Reading an antibody interface on a Methylorubrum DUF6894 protein

The starting design is an antibody Fv set against a DUF6894 domain-containing protein from Methylorubrum. Structures and outcomes here all come from a model, and nothing has been measured in the laboratory.

Target: MPRYFFDVEDGDRTVDEVGMELEGPRAAAVEAMKTLLEIGRFEVVIKDERRLTGVVRDESGKSVYRTEMAIEADWIINDGQARVPA

Starting design: VH: QVQLVQSGAEVKKPGSSVKVSCKASGGTLSFFFVGWVRQAPGQGLEWVGSVFPPKGTTNYARKFQGRVTITADKSSNIAYMELTSLRFEDTAVYYCARGYAGAERRKKGYKLGFIEVWGQGTTVTVSS VL: QSALTQPPSASGSPGQSVTISCTGTYNDIGKNNSVSWYQQHAGKVPKLMIFEVSYRLSGVPDRFSGSKSGNTASLTVSGLQAEDEADYYCSSWDTSLNALVFGGGTKLTVL

The predicted pose of the binder on its target:
């Protein structure tokens, strides 16, 4: 089976040097999205990281898929409130 | 939910080797550390070592260096720990563990911060 | 010997608070925010309760809390219940050993 490499970026880049055998590029894309979801639940809590980027590379080193997980969140400040809740 | 299922109990003679497998289901080993922790009868938890699958880099506790090999196959979602030159004091339950880096993982290298998921354990008994 | 020092036992009555200490050095607890706490009931596998000093894993009751000061981390169990009776282990990354280290464990008894 073809091999795909999953790089993750969140300010710093973690390069996947080992990769993973998958049936094809669609399976690799699904695996990349699952990986971002798995690590995201810790990155948000520990580092308050709101954006993670995943890139799938094939065996030739060519990028074939890009995915991004982002959380946009703001407090809604009503009239008469002076500050963000604690 | 993520589960780690380990291979069955082993009885070994001193001087032999053991290889314990750990299969992840309901989650991935990619971008998580796979570690091994042991617990001798009536004793506490002891770190054996880990592998970081994206890099294949390993970290072994000093007392096991030269005797342990920890590997992970991301495609099969299986990790292995092989311990050689077994001694009576190696008798323990060996836990597979999926861990994650702490807050400083990327600044100071890839360091294991905590263990989120534990396998059911594999009893290794070393006796003559 | 364990790299991190925990009292071998602790006890309390239902409804009380108990604090378990975990003392290390600057090279583990002092400079790293990687303290984690594990609960192990008799005959069971360990279970993560607290990670990164003070974050509760999802599903862990809020009566479990973690903190650190200097080279000492603490796990506090408030509103003690019978099911809290277990062994508790602390863990931290140790920069000088380049390894994860564990405390010797504390047997918590509910009276």
């Amino acid at each position: 089976m073809p091999r795909y490499f999953f790089d993750v970026e969140d300010g710093d880049r973690t390069v996947d040097e080992v990769g993973m055998e998958l049936e094809g590029p669609r399976a690799a894309a699904v695996e990349a999205m699952k990986t971002l979801l798995e690590i995201g639940r810790f990155e948000v809590v520990i580092k308050d990281e709101r954006r993670l980027t995943g890139v799938v590379r094939d065996e030739s080193g060519k990028s074939v898929y890009r995915t991004e997980m982002a959380i946009e969140a703001d407090w809604i400040i009503n009239d008469g409130q002076a500050r963000v809740p604690a | 939910q993520v589960q780690l299922v380990q291979s069955g109990a082993e009885v070994k003679k001193p001087g032999s080797s053991v290889k314990v497998s750990c299969k992840a289901s309901g989650g991935t080993l990619s971008f998580f550390f796979v570690g091994w922790v042991r617990q001798a009868p009536g004793q506490g938890l002891e770190w054996v070592g880990s592998v970081f699958p994206p890099k294949g880099t390993t970290n072994y506790a000093r007392k096991f260096q030269g005797r342990v090999t920890i590997t992970a196959d991301k495609s099969s979602n299986i990790a292995y720990m092989e311990l050689t030159s077994l001694r009576f004091e190696d008798t323990a339950v060996y836990y597979c563990a999926r861990g994650y880096a702490g807050a400083e993982r990327r600044k100071k290298g890839y360091k294991l911060g905590f263990i989120e998921v534990w396998g059911q354990g594999t009893t290794v008994t070393v006796s003559s | 010997q364990s790299a991190l020092t925990q009292p071998p036992s602790a006890s309390g009555s239902p409804g009380q608070s108990v604090t378990i200490s975990c003392t290390g050095t600057y090279n583990d607890i002092g400079k790293n925010n990687s303290v984690s706490w594990y609960q192990q009931h008799a005959g069971k596998v360990p279970k993560l309760m607290i990670f990164e000093v003070s974050y509760r894993l999802s599903g862990v009751p809020d009566r479990f809390s973690g903190s650190k000061s200097g080279n000492t981390a603490s796990l506090t169990v408030s509103g003690l219940q019978a099911e809290d009776e277990a062994d508790y282990y602390c863990s931290s990354w140790d920069t000088s050993l380049n390894a994860l280290v564990f405390g010797g464990g504390t047997k918590l008894t509910v009276l």

Numbering runs sequentially along each chain. Heavy Phe32, Tyr100 and Phe114 and light Phe51 cover a target helix bearing Ile39, Phe42 and Ile46, while heavy Arg98 and Glu116 pair with target Glu38 and Arg41. Heavy Phe31 lies between that helix and the target's strands, and heavy Pro54 makes backbone hydrogen bonds to target Glu17 and Val18. Each variant is made from, and compared with, the best design so far, called the reference.

Is predicted binding stronger or weaker with heavy Pro54→Gly/light Glu52→Met?

Result: Much weaker. The model cannot place this variant with confidence, so what becomes of Pro54's backbone bonds and light Glu52's contact with target Ile46 is unknown. Glycine may loosen CDR-H2, but neither substitution is tested alone.

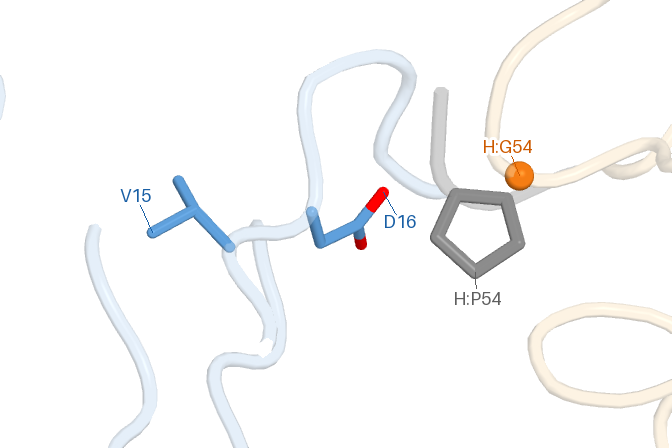
Heavy Pro54→Gly near target Val15 and Asp16, with the old side chain gray, the new one orange and target residues blue. Each close-up shows one of several predicted models, with close polar atoms joined by dashes; a bond that most other predictions lack is treated as absent in the text.

What does heavy Ser30→Asn/Pro54→Ser/Ala103→Lys do to modelled binding?

Result: It enhances it, and all three substitutions enter the reference. Ser30 only grazed the target, whereas the longer Asn30 rests against target Phe6 and Thr35 and hydrogen-bonds to the latter. Ser54 keeps the backbone bonds, and Lys103 adds a salt bridge to target Asp12, although heavy Arg106 loses its own two. The credit cannot be divided.

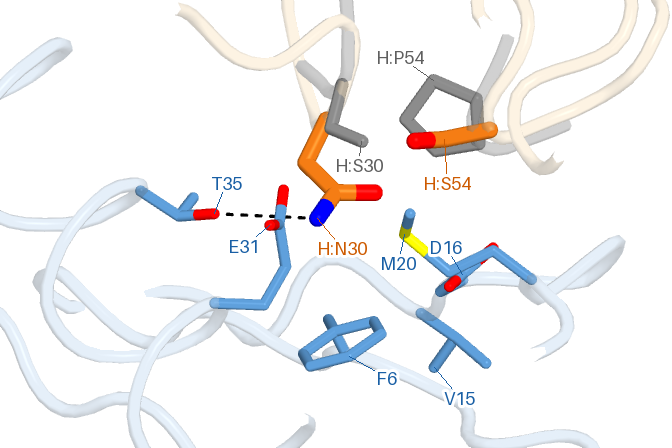
Heavy Pro54→Ser and Ser30→Asn with target Phe6, Asp16, Glu31 and Thr35.

Is computed binding preserved, improved or reduced following heavy Phe32→Asp/Ser54→Tyr/Arg105→Gly?

Result: Greatly reduced, with no reliable pose. Phe32 lay against target Glu38, Ile39 and Phe42, where aspartate would trade a nonpolar ring for an acid beside an acid. Tyrosine may also crowd position 54, while glycine removes a side chain that touched target Arg50.

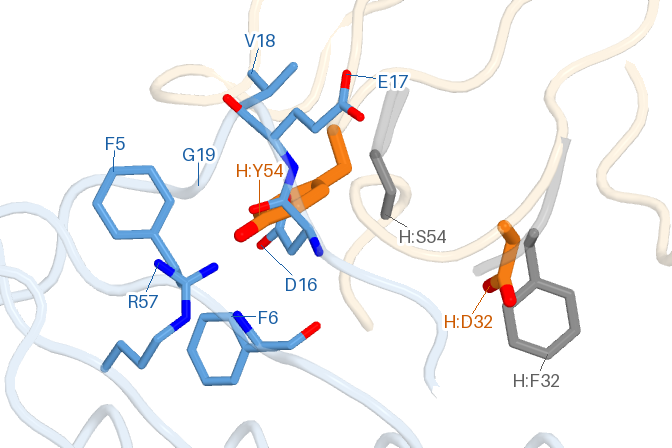
Heavy Ser54→Tyr and Phe32→Asp, laid onto the earlier design's pose, with target Phe6, Asp16, Glu17 and Val18.

Should I expect heavy Ala101→Pro/Arg105→Lys to boost binding?

Result: Yes, a boost is predicted, and both are carried forward. Neither new residue touches the target steadily, but the like-charge approach of Arg105 to target Arg50 disappears, and light Phe51 gains contact with target Ile46. Proline may steady CDR-H3, though the contacts do not establish a cause.

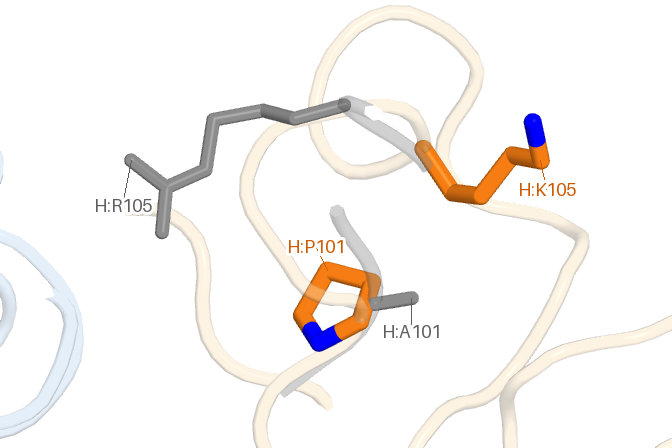
Heavy Arg105→Lys and Ala101→Pro, with the old binder laid onto the new pose and no target residue close enough to draw.

Which word fits the predicted binding of heavy Asn30→Ser/Ser54→Ala/light Tyr55→Lys: stronger or weaker?

Result: Weaker, by a wide margin, and no dependable pose emerges. Asn30 had been hydrogen-bonding to target Glu31 and Thr35, which serine may be too short to do. Light Tyr55 lay on target Ile46 and Lys47, where lysine would bring like charges together.

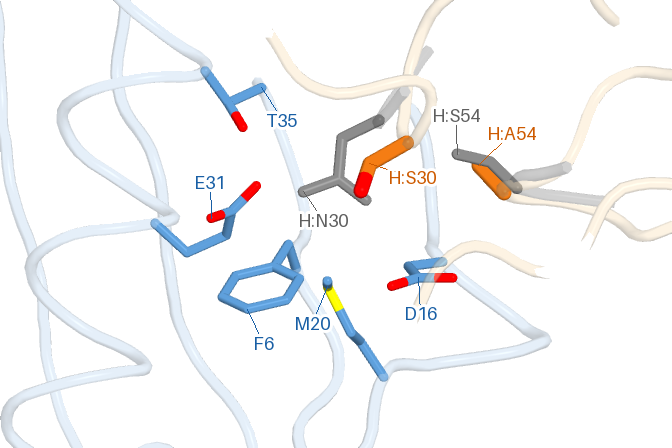
Heavy Asn30→Ser and Ser54→Ala with target Phe6, Asp16, Glu31 and Thr35.

How does heavy Pro53→Thr affect modelled binding?

Result: It enhances it, and Thr53 joins the reference. Like the proline, threonine only brushes the target, so the benefit is probably indirect, perhaps through a less constrained CDR-H2. Heavy Thr28 gains contact with target Thr35, heavy Lys103 with Ile46, and heavy Tyr110 hydrogen-bonds to Thr14, while heavy Phe31 sheds some contacts.

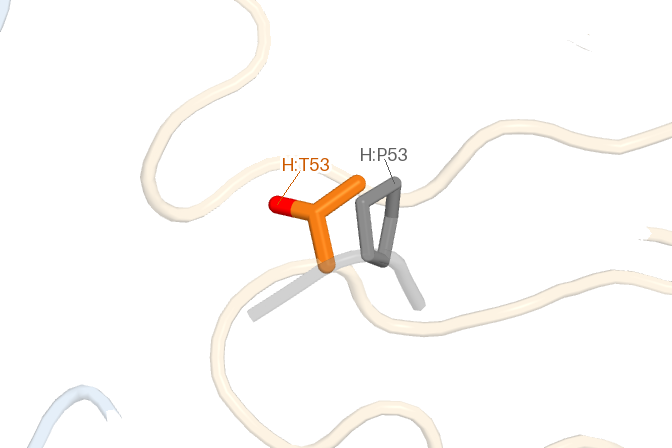
Heavy Pro53→Thr, with no target residue near enough to draw.

Does heavy Ser54→Thr/Tyr110→Asp/Ile115→Phe preserve, improve or reduce computed binding?

Result: It roughly preserves it, so the reference stands. Thr54 keeps the backbone bond to target Glu17 and adds contact with Asp16. Asp110 gives up the tyrosine's hold on target Thr14, and position 115 has no steady contact either way. The Thr14 contact seems dispensable, unless gains offset it.

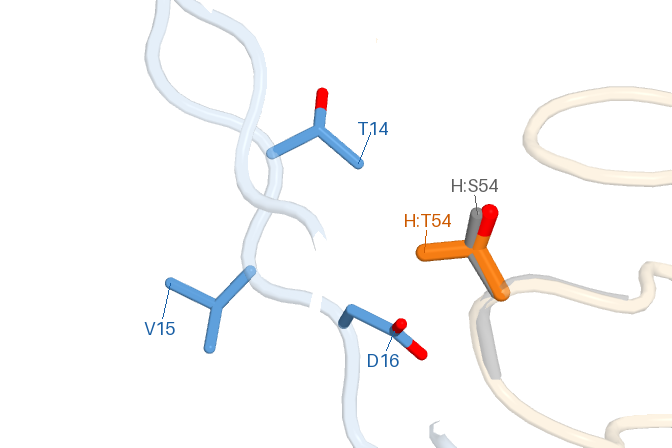
Heavy Ser54→Thr beside target Thr14, Val15 and Asp16.

Should I expect heavy Phe31→Ile/Arg98→Ile/Arg106→Lys to strengthen binding?

Result: No, a large decline is predicted. Ile31 touches the same target residues as phenylalanine, Val8, Thr14 and Ile39, and position 106 is marginal before and after. The clearest loss is Arg98's salt bridge to target Glu38, although the smaller Ile31 may also fill its site less well.

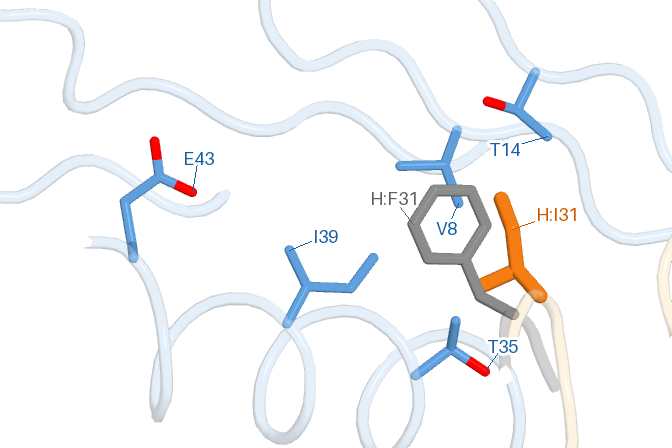
Heavy Phe31→Ile among target Val8, Thr14, Thr35 and Ile39.

Does heavy Ser54→Lys make predicted binding stronger or weaker?

Result: Much weaker. Lysine keeps the backbone bond to target Glu17 and reaches Thr14, but forms no salt bridge despite the nearby acids. Heavy Lys55 loses its hydrogen bond to the backbone of target Val15, and heavy Thr28 leaves Thr35. A long, charged side chain here seems to disturb the fit.

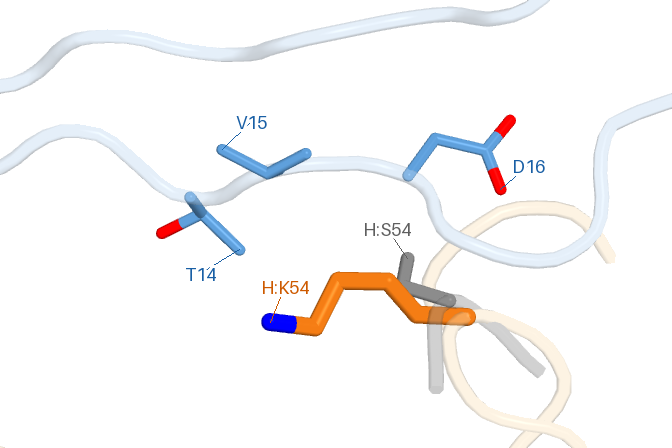
Heavy Ser54→Lys beside target Thr14, Val15 and Asp16.

What happens to modelled binding with heavy Phe32→Tyr/Lys103→Ile/Tyr110→Trp?

Result: It is impaired. Tyr32 hydrogen-bonds to target Arg41 but no longer lies against Glu38, and Trp110 touches target Thr14 without the former hydrogen bond. Ile103 stays on target Ile46, yet heavy Phe114 and light Glu52 lose that residue. The new polar bond apparently does not repay these losses.

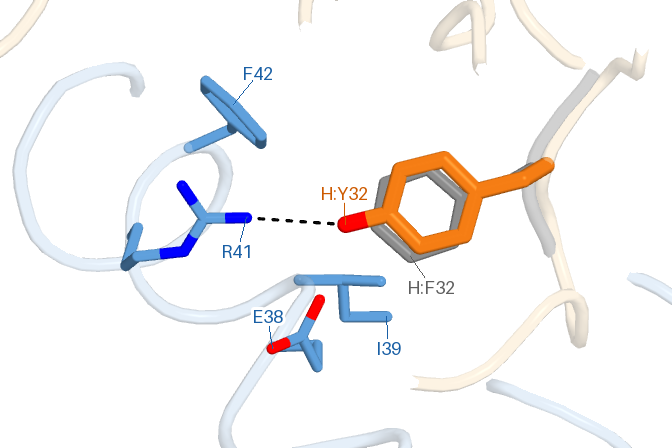
Heavy Phe32→Tyr with target Glu38, Ile39, Arg41 and Phe42.

Is computed binding preserved, improved or reduced after heavy Phe32→Glu/Ser54→Asn?

Result: Sharply reduced. Glu32 abandons the ring's contact with target Ile39 and puts a negative charge near Glu38, a likely repulsion. Neighboring heavy Thr28 and Asn30 lose helix contacts too. Asn54 retains the backbone bond and touches target Asp16, but may share the blame.

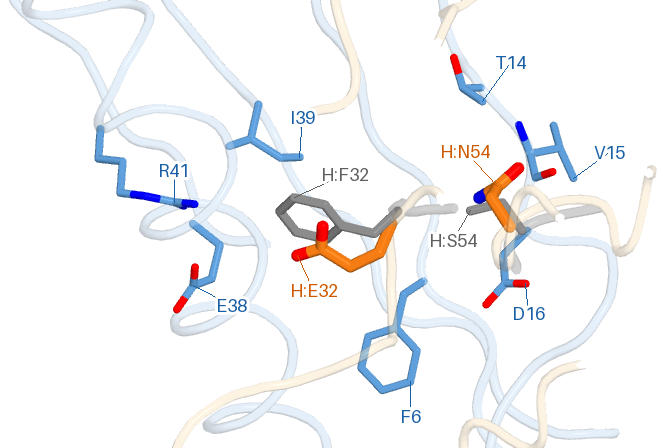
Heavy Ser54→Asn and Phe32→Glu with target Asp16, Glu38, Ile39 and Arg41.

Should I expect a boost from heavy Arg98→Pro/Phe114→Tyr/light Phe51→Tyr?

Result: No, expect a steep decline, with no trustworthy pose. Proline cannot replace Arg98's salt bridge to target Glu38 and may distort the base of CDR-H3. Both phenylalanines covered target Phe42 and Ile46, a nonpolar patch where added hydroxyls could lack partners.

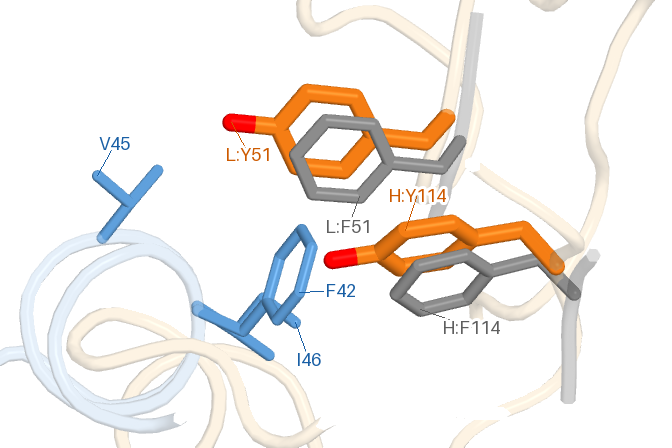
Light Phe51→Tyr and heavy Phe114→Tyr, laid onto the earlier design's pose, with target Phe42, Val45 and Ile46.

Is predicted binding stronger or weaker with heavy Lys55→Leu/Lys105→Arg/light Glu52→Phe?

Result: Neither; it is about equal, and the reference is unchanged. Leu55 still touches target Glu17 but loses that salt bridge and the bond to Val15. Arg105 drops both a salt bridge to target Asp10 and an unfavorable approach to Lys47, while light Phe52 stays on Ile46. These charge pairs may be worth little overall.

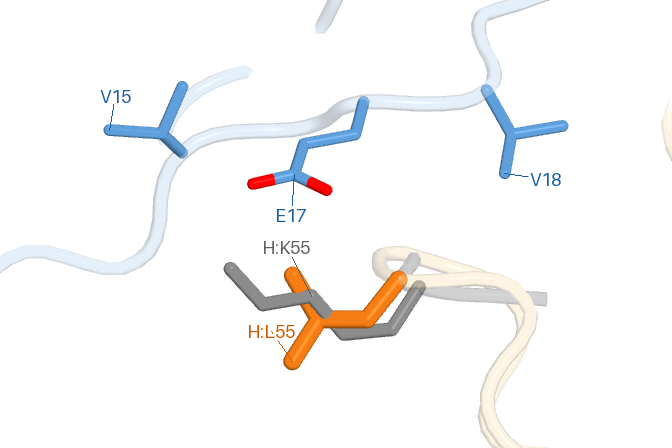
Heavy Lys55→Leu with target Val15, Glu17 and Val18.

What does heavy Phe32→Asp/Arg106→His/Tyr110→Pro do to modelled binding?

Result: It impairs it severely, leaving the pose uncertain. Arg106 had no steady contact, and Tyr110's contact with target Thr14 has been lost before without net harm. Suspicion falls on another acid beside target Glu38, although proline could also reshape CDR-H3.

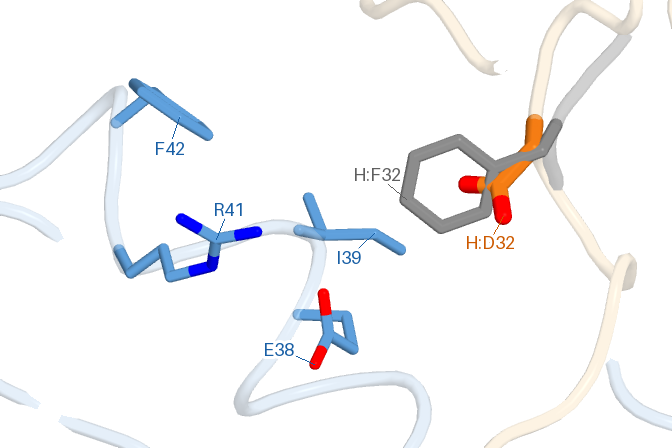
Heavy Phe32→Asp with target Glu38, Ile39, Arg41 and Phe42.

Is computed binding preserved, improved or reduced following heavy Tyr100→Pro/light Tyr55→Arg?

Result: Reduced. Tyr100 spanned target Ile39, Phe42 and Glu43 and hydrogen-bonded to the last, whereas proline only skims Phe42. Light Arg55 gives up the tyrosine's contacts with target Val45 and Ile46. Removing two rings probably leaves the helix less well covered.

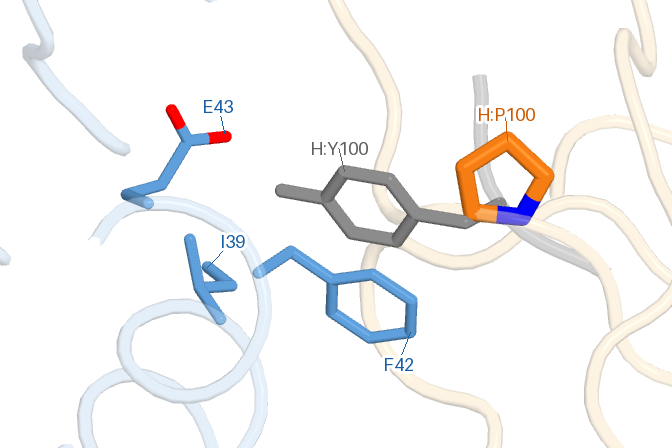
Heavy Tyr100→Pro with target Ile39, Phe42 and Glu43.

Should I expect heavy Gly26→Thr/Gly27→Pro to boost binding?

Result: No, expect essentially no change, and the reference stays. Both glycines only grazed target Glu38; Pro27 now rests against it and Thr26 makes no steady contact. Heavy Phe32 gains target Phe42 as heavy Thr28 loses Thr35, suggesting an even trade.

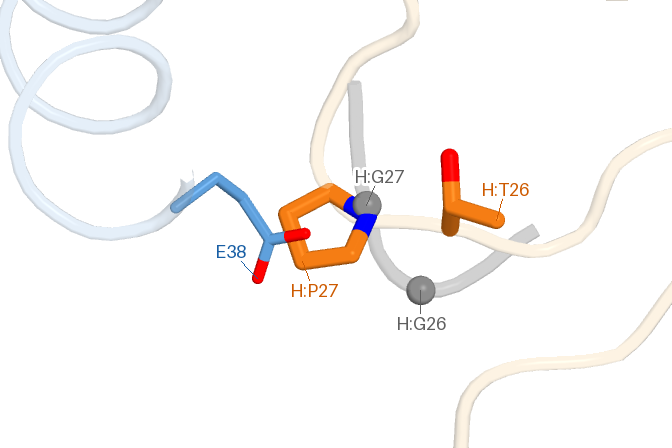
Heavy Gly27→Pro and Gly26→Thr near target Glu38.

Which describes the predicted binding of heavy Thr28→Asn/Asn30→Tyr: stronger or weaker?

Result: Much weaker. Asn28 hydrogen-bonds to target Glu31, Thr35 and Glu38 but lacks threonine's packing against the last two. Tyr30 reaches the backbone of target Phe6 and touches Asp16, while surrendering asparagine's bonds to Glu31 and Thr35. The contacts alone do not explain so large a drop.

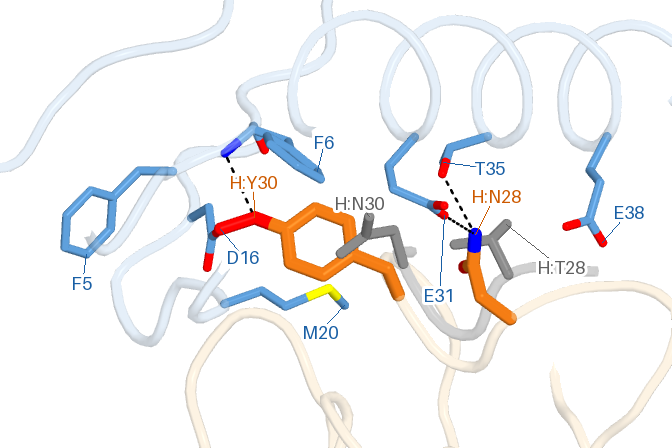
Heavy Asn30→Tyr and Thr28→Asn with target Phe6, Asp16, Glu31, Thr35 and Glu38.

How does heavy Asn30→Ser/Ser54→Pro/Lys103→Ala affect modelled binding?

Result: It impairs it greatly. These reversions restore three starting residues. Pro54 makes backbone bonds to target Glu17 and Val18, and Ala103 shifts from target Ile46 to Lys47. Ser30 loses the hydrogen bonds to target Glu31 and Thr35, plausibly the main cost, and heavy Phe31 slips off Ile39.

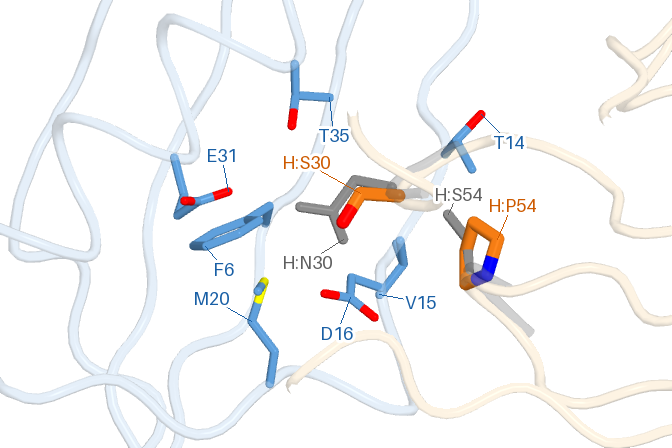
Heavy Ser54→Pro and Asn30→Ser with target Phe6, Thr14, Glu31 and Thr35.

The best design overall carries heavy Ser30→Asn/Pro53→Thr/Pro54→Ser/Ala101→Pro/Ala103→Lys/Arg105→Lys. It is predicted to bind far better than the start, with a confidently modelled interface.

Final design: VH: QVQLVQSGAEVKKPGSSVKVSCKASGGTLNFFFVGWVRQAPGQGLEWVGSVFTSKGTTNYARKFQGRVTITADKSSNIAYMELTSLRFEDTAVYYCARGYPGKEKRKKGYKLGFIEVWGQGTTVTVSS VL: QSALTQPPSASGSPGQSVTISCTGTYNDIGKNNSVSWYQQHAGKVPKLMIFEVSYRLSGVPDRFSGSKSGNTASLTVSGLQAEDEADYYCSSWDTSLNALVFGGGTKLTVL

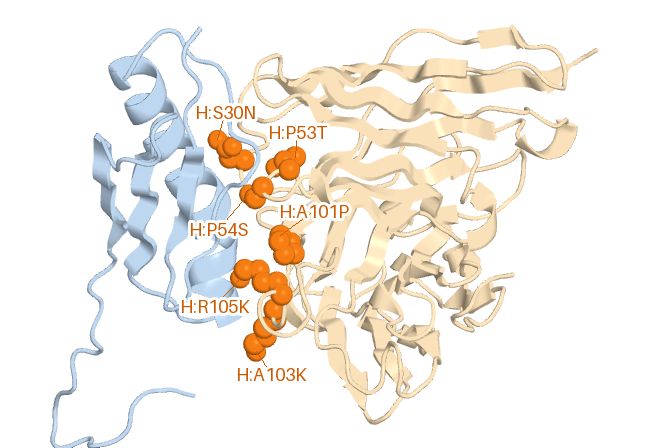
The final complex, with the target pale blue, the binder pale orange and side chains that differ from the start as orange spheres.

The predictions favor aromatic cover for the target helix from Ile39 to Ile46, supplied by heavy Phe32, Tyr100 and Phe114 and light Phe51 and Tyr55, with heavy Phe31 reaching across to target Val8 and Thr14. They favor polar partners along that helix: heavy Thr28 and Asn30 for target Glu31 and Thr35, and heavy Arg98 for Glu38. In CDR-H2, they favor threonine over proline at 53, and a small serine or perhaps threonine at 54, whose backbone pairs with target Glu17. Heavy 26, 27, 55, 105, 110 and 115 appear more forgiving.

The clearest thing to avoid is lysine at heavy 54. Variants with an acid at heavy 32, or without heavy Asn30 or Arg98 once these are in place, also fare consistently badly in the predictions, though each of those changes comes alongside other substitutions.